User: The target is an ester cyclase from Nitrososphaerota.

Target sequence: MSQVETNKAVIQRYFEAYNTKNETIFDEIIAPDYIDHGQTAFMGSPGRGVTGAKNDLKNSLDKFDELNHVVEAMIASPAHPDLVGAYWRGSLRPKSTSDTHQSNEKINLSGVSIYRIQNGKMVETWNVIDFPVKQT

Starting nanobody, numbered sequentially: QVQLVESGGGLVQAGGSLRLSCVVSGSVFWVFGMGWYRQAPGKQRELVAAIKGNGRLVYVDSVKGRFTISKDNAKKTVYLQMNSLKPEDTADYFCNLDYIGPGGFSVWGQGTQVTVSS

The predicted pose of the binder on its target:
């Protein structure tokens, strides 16, 4: 399997962890120095690495009854063999709260992420998110 | 696309109170974790208080019993009630919003200055 194919498989396993609610996948695919630049240093999170990734998943599961993300496309270049760009779509159903009038209506979003993969493990993530924000 | 606007900062005497507000634009406010951070001159930004998406509250030890974080989902607003203010609370206070998941992100407001005089 080429480096590009191996790196893309790591990204698919990352999304699988969320879609199947299985944090143990992170033991296999997350580097000890891993950082998600979109999620770092938030809310007393333990920070980086495998522990950080597992905490991020736990926090997502605390918020959503349904959580499904699909990688639509991945782009890589031999000139940057450790980088993969991915376009993905997400579908989430928030848990209800008793103190709001908001429904637990499904939320659709999409984004573009860049991943750095080294030695078969995810080291860094950068994200740009497209939210369905109503603006005039 | 998501914007955070802080207000309510100002100059106050030690022992006084201030209430900070953070208004969030966007349709998904209540599913995110929200928090207040502060940065004093020459120091790194530090967590002050947070509401996790599941409603759990977090406070740094130095503000427990004095500061209260709350939210109003209908107004898409997060509050920080600051009582018994001390000069060491002087800082720029920033509102933060996180989405946690694949492709997570963080949004920061512009900040509001709090100055506590002795």
């Amino acid at each position: 399997m080429s480096q590009v194919e191996t790196n893309k498989a790591v990204i698919q396993r990352y999304f699988e962890a969320y879609n199947t609610k299985n944090e143990t996948i992170f033991d296999e695919i997350i580097a000890p120095d891993y950082i998600d630049h979109g999620q770092t240093a938030f809310m007393g999170s333990p920070g980086r690495g495998v522990t950080g990734a597992k905490n991020d998943l736990k926090n997502s599961l605390d918020k959503f009854d349904e959580l499904n993300h699909v990688v639509e496309a991945m782009i890589a270049s031999p000139a940057h063999p450790d980088l993969v760009g991915a376009y993905w779509r997400g579908s989430l159903r928030p848990k209800s709260t008793s103190d709001t009038h908001q429904s637990n209506e499904k939320i659709n979003l999409s984004g573009v992420s860049i991943y750095r993969i080294q030695n078969g493990k995810m080291v860094e993530t950068w994200n740009v998110i497209d939210f369905p924000v109503k603006q005039t | 696309q998501v914007q955070l606007v802080e207000s309510g900062g100002g100059l106050v005497q030690a022992g006084g109170s201030l209430r900070l507000s953070c208004v969030v634009s966007g349709s998904v406010f209540w599913v995110f974790g929200m928090g207040w951070y502060r940065q004093a001159p020459g120091k790194q930004r530090e967590l002050v208080a947070a509401i996790k998406g599941n409603g759990r509250l977090v406070y740094v030890d130095s503000v427990k019993g004095r500061f209260t974080i709350s939210k109003d989902n209908a107004k898409k607003t997060v509050y920080l009630q600051m009582n018994s203010l001390k000069p060491e609370d002087t800082a720029d206070y920033f509102c933060n919003l996180d989405y946690i998941g694949p492709g997570g992100f963080s949004v920061w407001g512009q900040g509001t200055q709090v100055t506590v005089s002795s």

Expert: All structures and binding outcomes here are computational predictions, and none has been measured.

User: The first design is K52F/N54R/R56M/G101L. In the binder, K52 grazes target M43 and N59, N54 and more lightly R56 touch target D62, and the G101 backbone hydrogen-bonds to target Q39 and S60. Is this favourable or unfavourable for binding?

Expert: Unfavourable, by prediction, so the starting nanobody remains the current lead. No reliable bound arrangement emerges. Leucine may crowd the CDR3 loop at position 101, but the CDR2 substitutions could also be responsible.

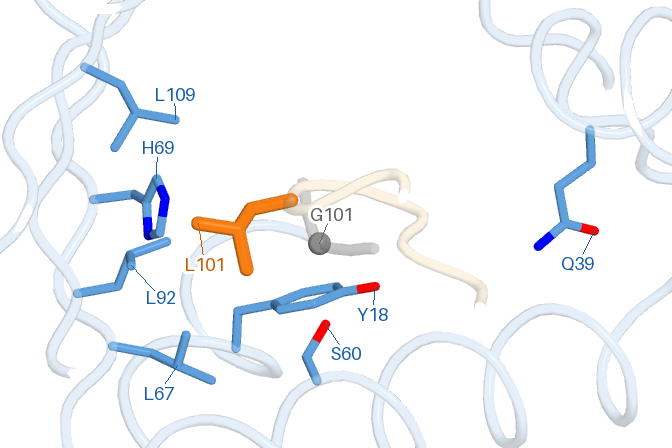
G101L near target Q39 and S60, with the old side chain gray, the new one orange and target residues blue. Here and below, any dashes link polar atoms that lie close in one sampled model; the text counts only contacts that most of the models share.

User: Next is G33L/D98P/Y99H/I100S. Binder G33 brushes target F42 and K63, D98 rests on F42, and Y99 meets target F64, L92 and H69. Binder I100 contacts target Q39, F42, D56, N59 and S60. Is it true that this binds more poorly than the current lead?

Expert: Yes, predicted binding is weaker, and the binder's placement is uncertain. Smaller, more polar residues at 99 and 100 may give up hydrophobic packing, while proline could distort the loop.

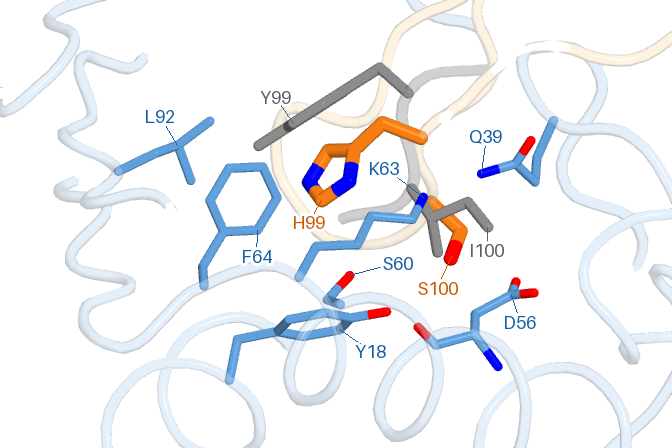
I100S and Y99H with target D56, S60, F64 and L92.

User: Binder G103 lightly touches target W88, S113, N127 and I129. Could G103S boost affinity?

Expert: No, it is expected to reduce binding, and no dependable complex is modelled. The loop may need glycine's small size here, or the backbone angles it allows.

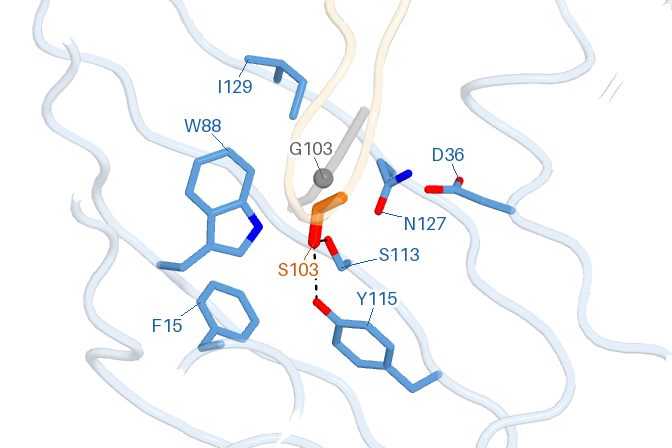
G103S among target W88, S113, N127 and I129.

User: In G35S/G53D/I100L/P102K, binder G35 has no consistent contact and G53 grazes target K63. Binder I100 sits by target D56 and S60, and P102 against target F15, Y18 and H69. Favourable or unfavourable?

Expert: Neither; the prediction looks neutral, and the current lead stays. The binder shifts, with D53 meeting target K63, L100 reaching target F64 and K102 forming a salt bridge to target D36. Binder S106 gains hydrogen bonds to target I129 and D130, but Y99 leaves F64 and N73 loses target D99. Gains and losses may cancel.

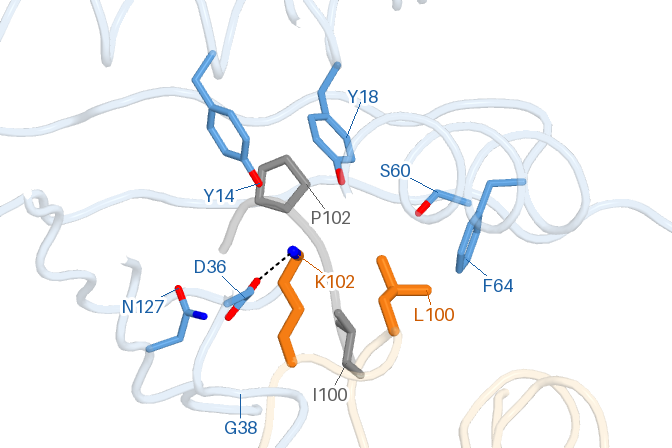
P102K and I100L near target D36 and F64, with the old binder laid onto the new pose.

User: Consider S27L/G33K/R56Q/G101E. Binder S27 skims target P132, G33 target F42 and K63, and R56 target D62, while G101 bonds to target Q39 and S60. Does this bind more poorly?

Expert: Yes, computed binding falls, with no trustworthy placement. Replacing G101 is again a suspect, though a lysine near target K63 could also bring charge repulsion.

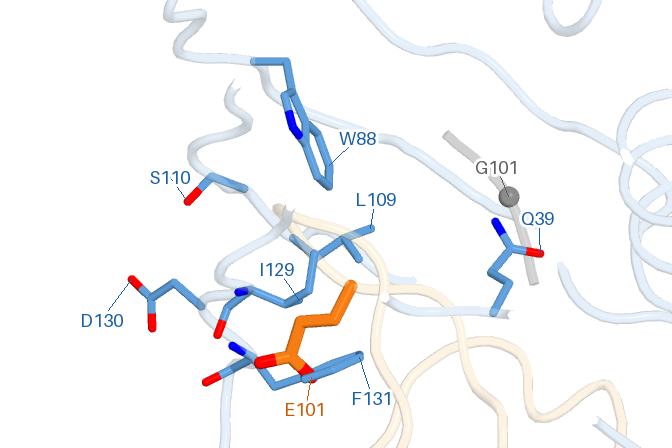
G101E near target Q39, W88 and I129, with the variant laid onto the earlier design's pose.

User: Binder S106 pairs backbone to backbone with target G38. Could S106D strengthen binding?

Expert: No, it is predicted to weaken it, and the complex is unresolved. Aspartate could make the same backbone bond, so that contact alone does not explain the result.

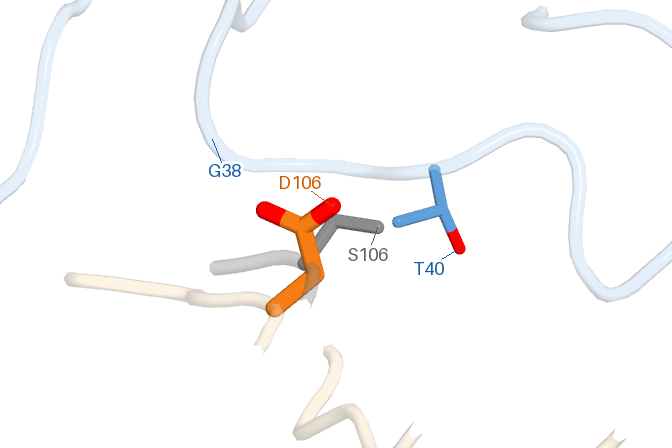
S106D beside target G38 and T40.

User: Binder G35, in CDR1, makes no lasting target contact. Is G35N favourable or unfavourable?

Expert: Unfavourable in the predictions, which settle on no clear complex. Target contacts offer no explanation, though asparagine might disturb the nanobody's own packing.

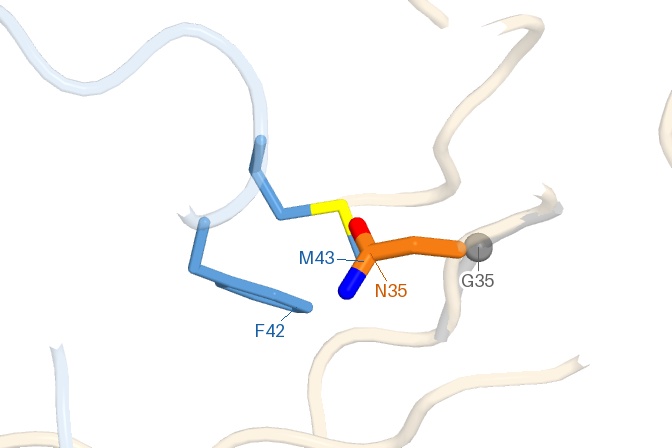
G35N near target F42 and M43, with the variant laid onto the earlier design's pose.

User: Y99L/F105S replaces two CDR3 aromatics. Binder Y99 lies against target F64 and L92 and hydrogen-bonds to H69. Binder F105 covers target I129 and F131 and pairs with the G38 backbone. Is binding poorer than the current lead's?

Expert: Yes, it is modelled as poorer, without a convincing bound position. Losing both rings probably leaves hydrophobic target surface uncovered, though their effects cannot be separated.

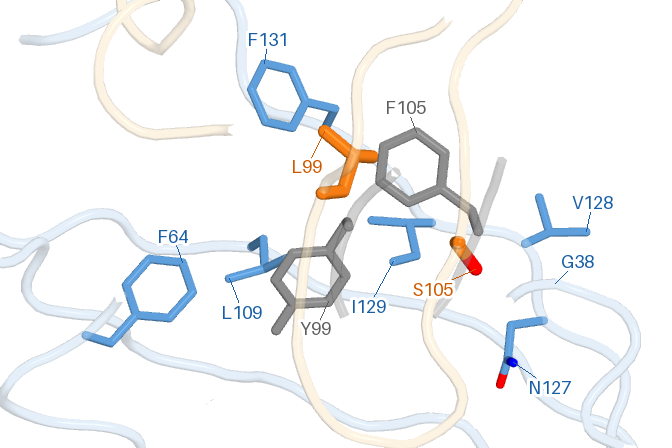
Y99L and F105S with target F64, I129 and F131.

User: Could F105Y alone, at that site on target I129 and F131, boost affinity?

Expert: Yes, predicted binding improves, and this becomes the current lead. Tyrosine keeps the ring packing and the backbone bond to target G38. Binder Y99 now reaches target I129, the G103 backbone bonds to target Y14, and G101 trades target Q39 for Y18. The new hydroxyl has no evident partner, so the benefit may come from the loop settling differently.

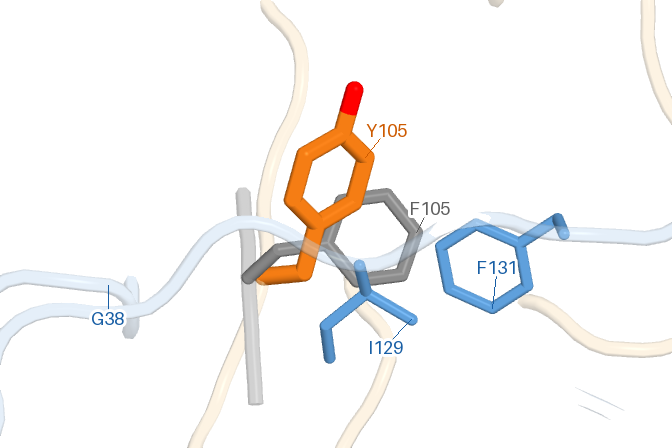
F105Y beside target G38, I129 and F131.

User: Now V28Y/Y105N. In the current lead, binder V28 touches target P132 and K134 and bonds to the P132 backbone, while Y105 covers target I129 and F131. Favourable or unfavourable?

Expert: Strongly unfavourable, as computed, with no reliable complex. Asparagine probably cannot replace a ring on that nonpolar patch, and tyrosine may be too bulky at 28.

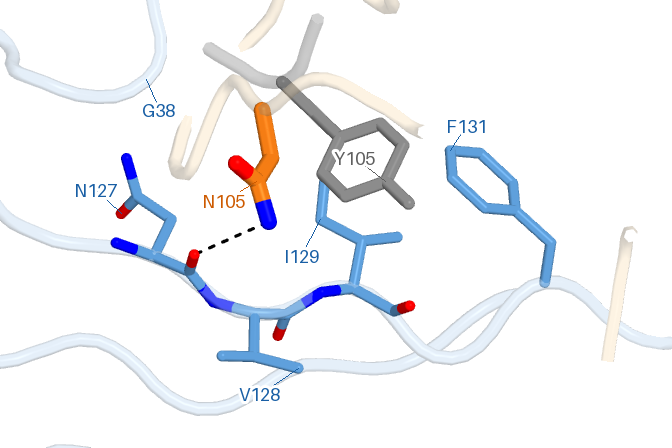
Y105N with target G38, I129 and F131.

User: Binder Y99 now nestles among target F64, L92, L109, I129 and F131. Is it true that Y99V binds more poorly?

Expert: Yes, far more poorly by prediction, and no credible placement remains. This substitution isolates position 99, and suggests that valine, although hydrophobic, is too short to fill the pocket.

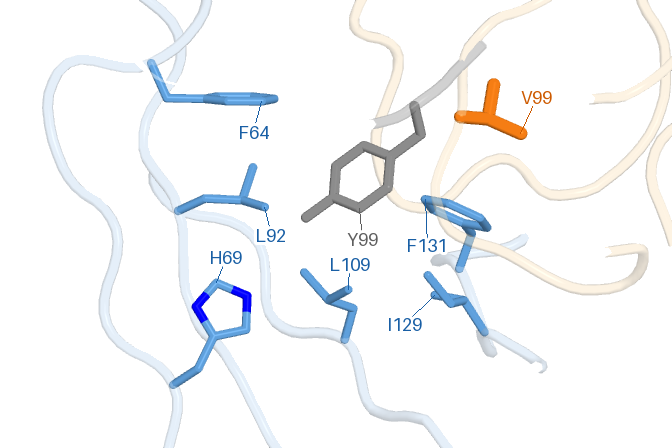
Y99V among target F64, L92 and L109, with the variant laid onto the earlier design's pose.

User: Binder D98 rests on target F42, and the G104 backbone bonds to target D36 and N127. Could D98N/G104S raise affinity?

Expert: Yes, it is expected to, and both substitutions join the current lead. Binder N98 hydrogen-bonds to the backbone of target G38. Binder S104 keeps the backbone bonds, adds a side-chain bond to target D36 and fits against G38 and Q39. Both new side chains can donate hydrogen bonds, which plausibly suits this polar patch, but neither can be credited alone.

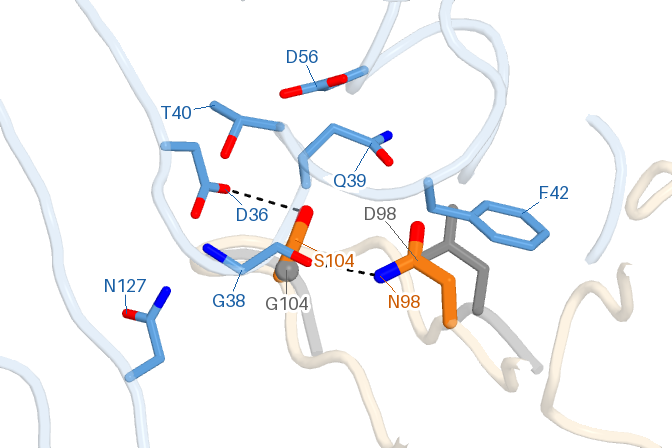
G104S and D98N with target D36, G38, Q39 and N127.

User: Next is V28P/W30R/G33L/Y105F. Binder V28 contacts target P132, and W30 lies against target F64, P94, Q102 and I107, with a backbone bond to K63. Binder G33 has no steady partner, and Y105 covers target V128, I129 and F131. Favourable or unfavourable?

Expert: Favourable in the predictions, making this the current lead. Binder P28 rests on target I107 and P132. Binder R30 keeps target K63, P94 and Q102 and bonds to the Q102 backbone, L33 reaches target F42 and K63, and F105 still covers I129 and F131. Since tyrosine earlier outperformed phenylalanine at 105, the gain probably comes from the CDR1 substitutions as a group. G33L also appeared in a weaker design, so a combination's failure need not condemn each member.

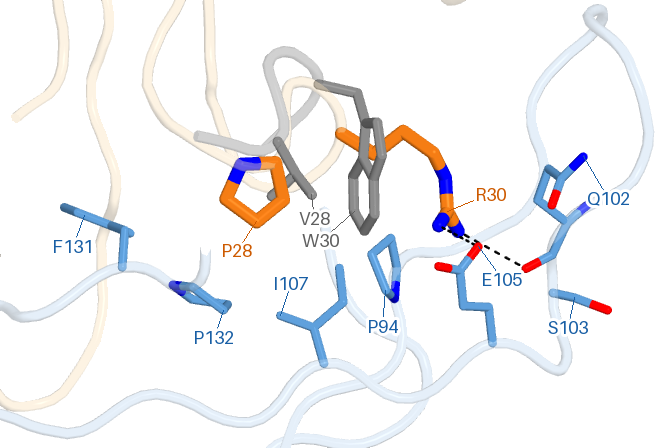
W30R and V28P with target P94, Q102, I107 and P132.

User: In P28L/Y99G/F105W/S106Y, binder P28 starts on target I107 and P132, Y99 in the pocket around target F64, F105 on target I129 and F131, and S106 paired with target G38. Does it bind more poorly than the current lead?

Expert: Yes, modelled binding is much weaker, with no clear bound arrangement. Emptying the pocket at 99 is a likely cause, given Y99V, though the larger side chains elsewhere may also clash.

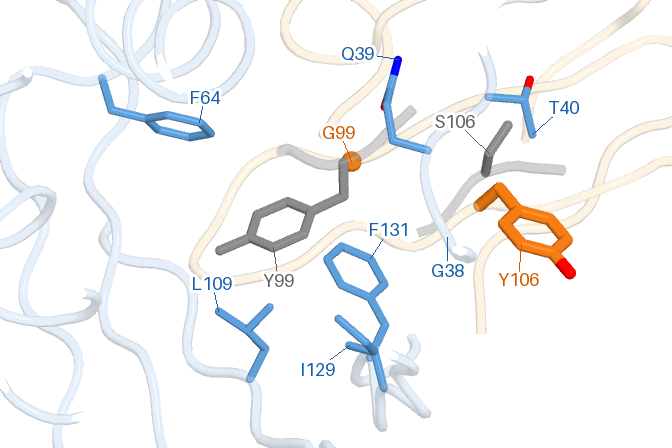
Y99G and S106Y with target G38, F64, L109 and I129.

User: Binder Y99 fills that pocket and also hydrogen-bonds to target H69. Could Y99P improve binding?

Expert: No, a large loss is predicted, and the binder finds no dependable position. Proline lacks tyrosine's reach and hydroxyl, and may also bend the loop unsuitably.

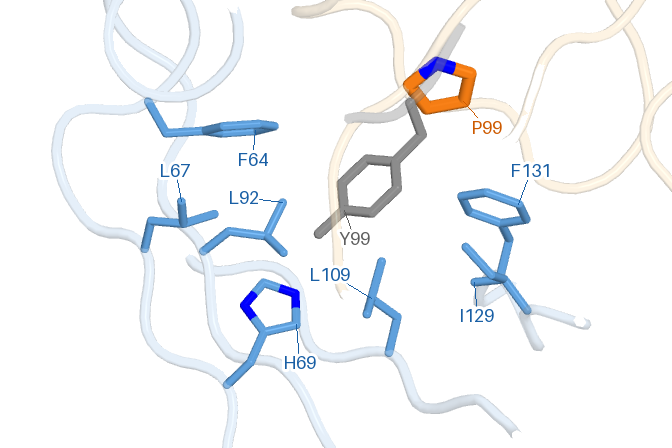
Y99P among target F64, H69 and L92, with the variant laid onto the earlier design's pose.

User: Take G26P/V31P/Y99Q/G101N. Binder G26 grazes target V133, V31 touches target L92, I107 and F131, Y99 occupies its pocket, and the G101 backbone bonds to target Y18. Favourable or unfavourable?

Expert: Very unfavourable, as computed, and the new contacts are uncertain. Polar glutamine probably suits the hydrophobic pocket badly, while the prolines and the loss of G101 could reshape both loops.

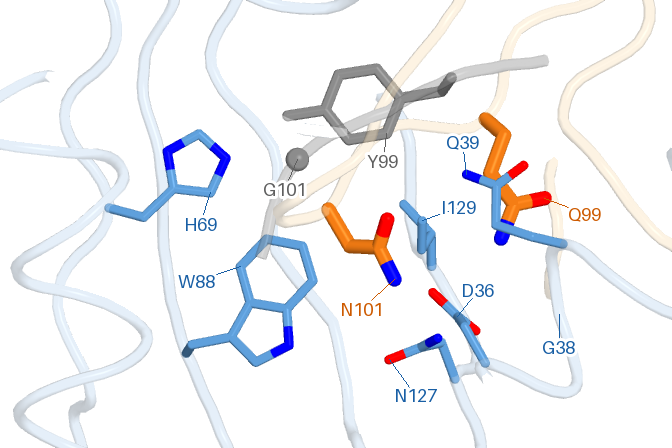
Y99Q and G101N with target Q39, H69, W88 and I129.

User: For R30W/S104A, binder R30 contacts target K63, P94 and Q102, while S104 hydrogen-bonds to target D36 and N127 and touches Q39. Is binding poorer than the current lead's?

Expert: Yes, it is predicted to be far poorer, so neither substitution is kept. Binder A104 retains target Q39 and N127 but loses the bond to D36. Binder W30 exchanges target Q102 for S103 and I107. Binder V2 and F32 lose target F131, although P28 gains it. The missing serine hydroxyl may matter, but its effect cannot be separated from the change in CDR1.

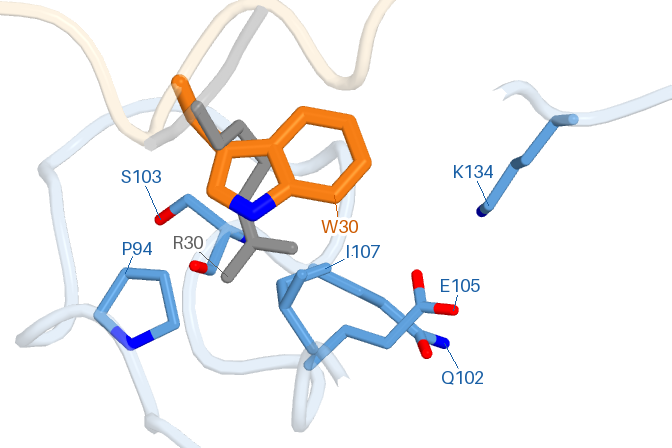
R30W near target P94, Q102, S103 and I107.

User: Which design is best overall?

Expert: The one carrying V28P/W30R/G33L/D98N/G104S, with position 105 back to phenylalanine. It is predicted to bind far better than the start, with a confidently modelled interface.

Its sequence is: QVQLVESGGGLVQAGGSLRLSCVVSGSPFRVFLMGWYRQAPGKQRELVAAIKGNGRLVYVDSVKGRFTISKDNAKKTVYLQMNSLKPEDTADYFCNLNYIGPGSFSVWGQGTQVTVSS

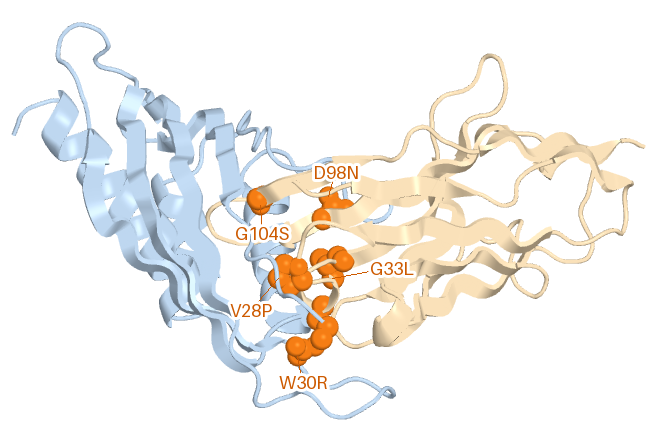
The whole final complex, with the target pale blue, the binder pale orange and side chains that differ from the start as orange spheres.

User: What does this target want from a binder?

Expert: The predictions favour a CDR3 anchored by tyrosine at 99, filling the pocket of target F64, L92, L109, I129 and F131 and bonding to H69. Binder 105 suits phenylalanine or tyrosine, with tyrosine ahead in the direct comparison. Neutral hydrogen-bond donors, binder N98 and S104, together suit target G38 and D36.

In CDR1, they favour binder P28, R30 and L33 as a set, against target P132, Q102 and F42 respectively, while binder L47, A50 and V58 provide nonpolar cover for target M43. They argue against shrinking binder Y99, or placing serine at 103, aspartate at 106 or asparagine at 35. Larger residues at 101 and small polar ones at 105 also look risky, though that evidence comes only from combined substitutions.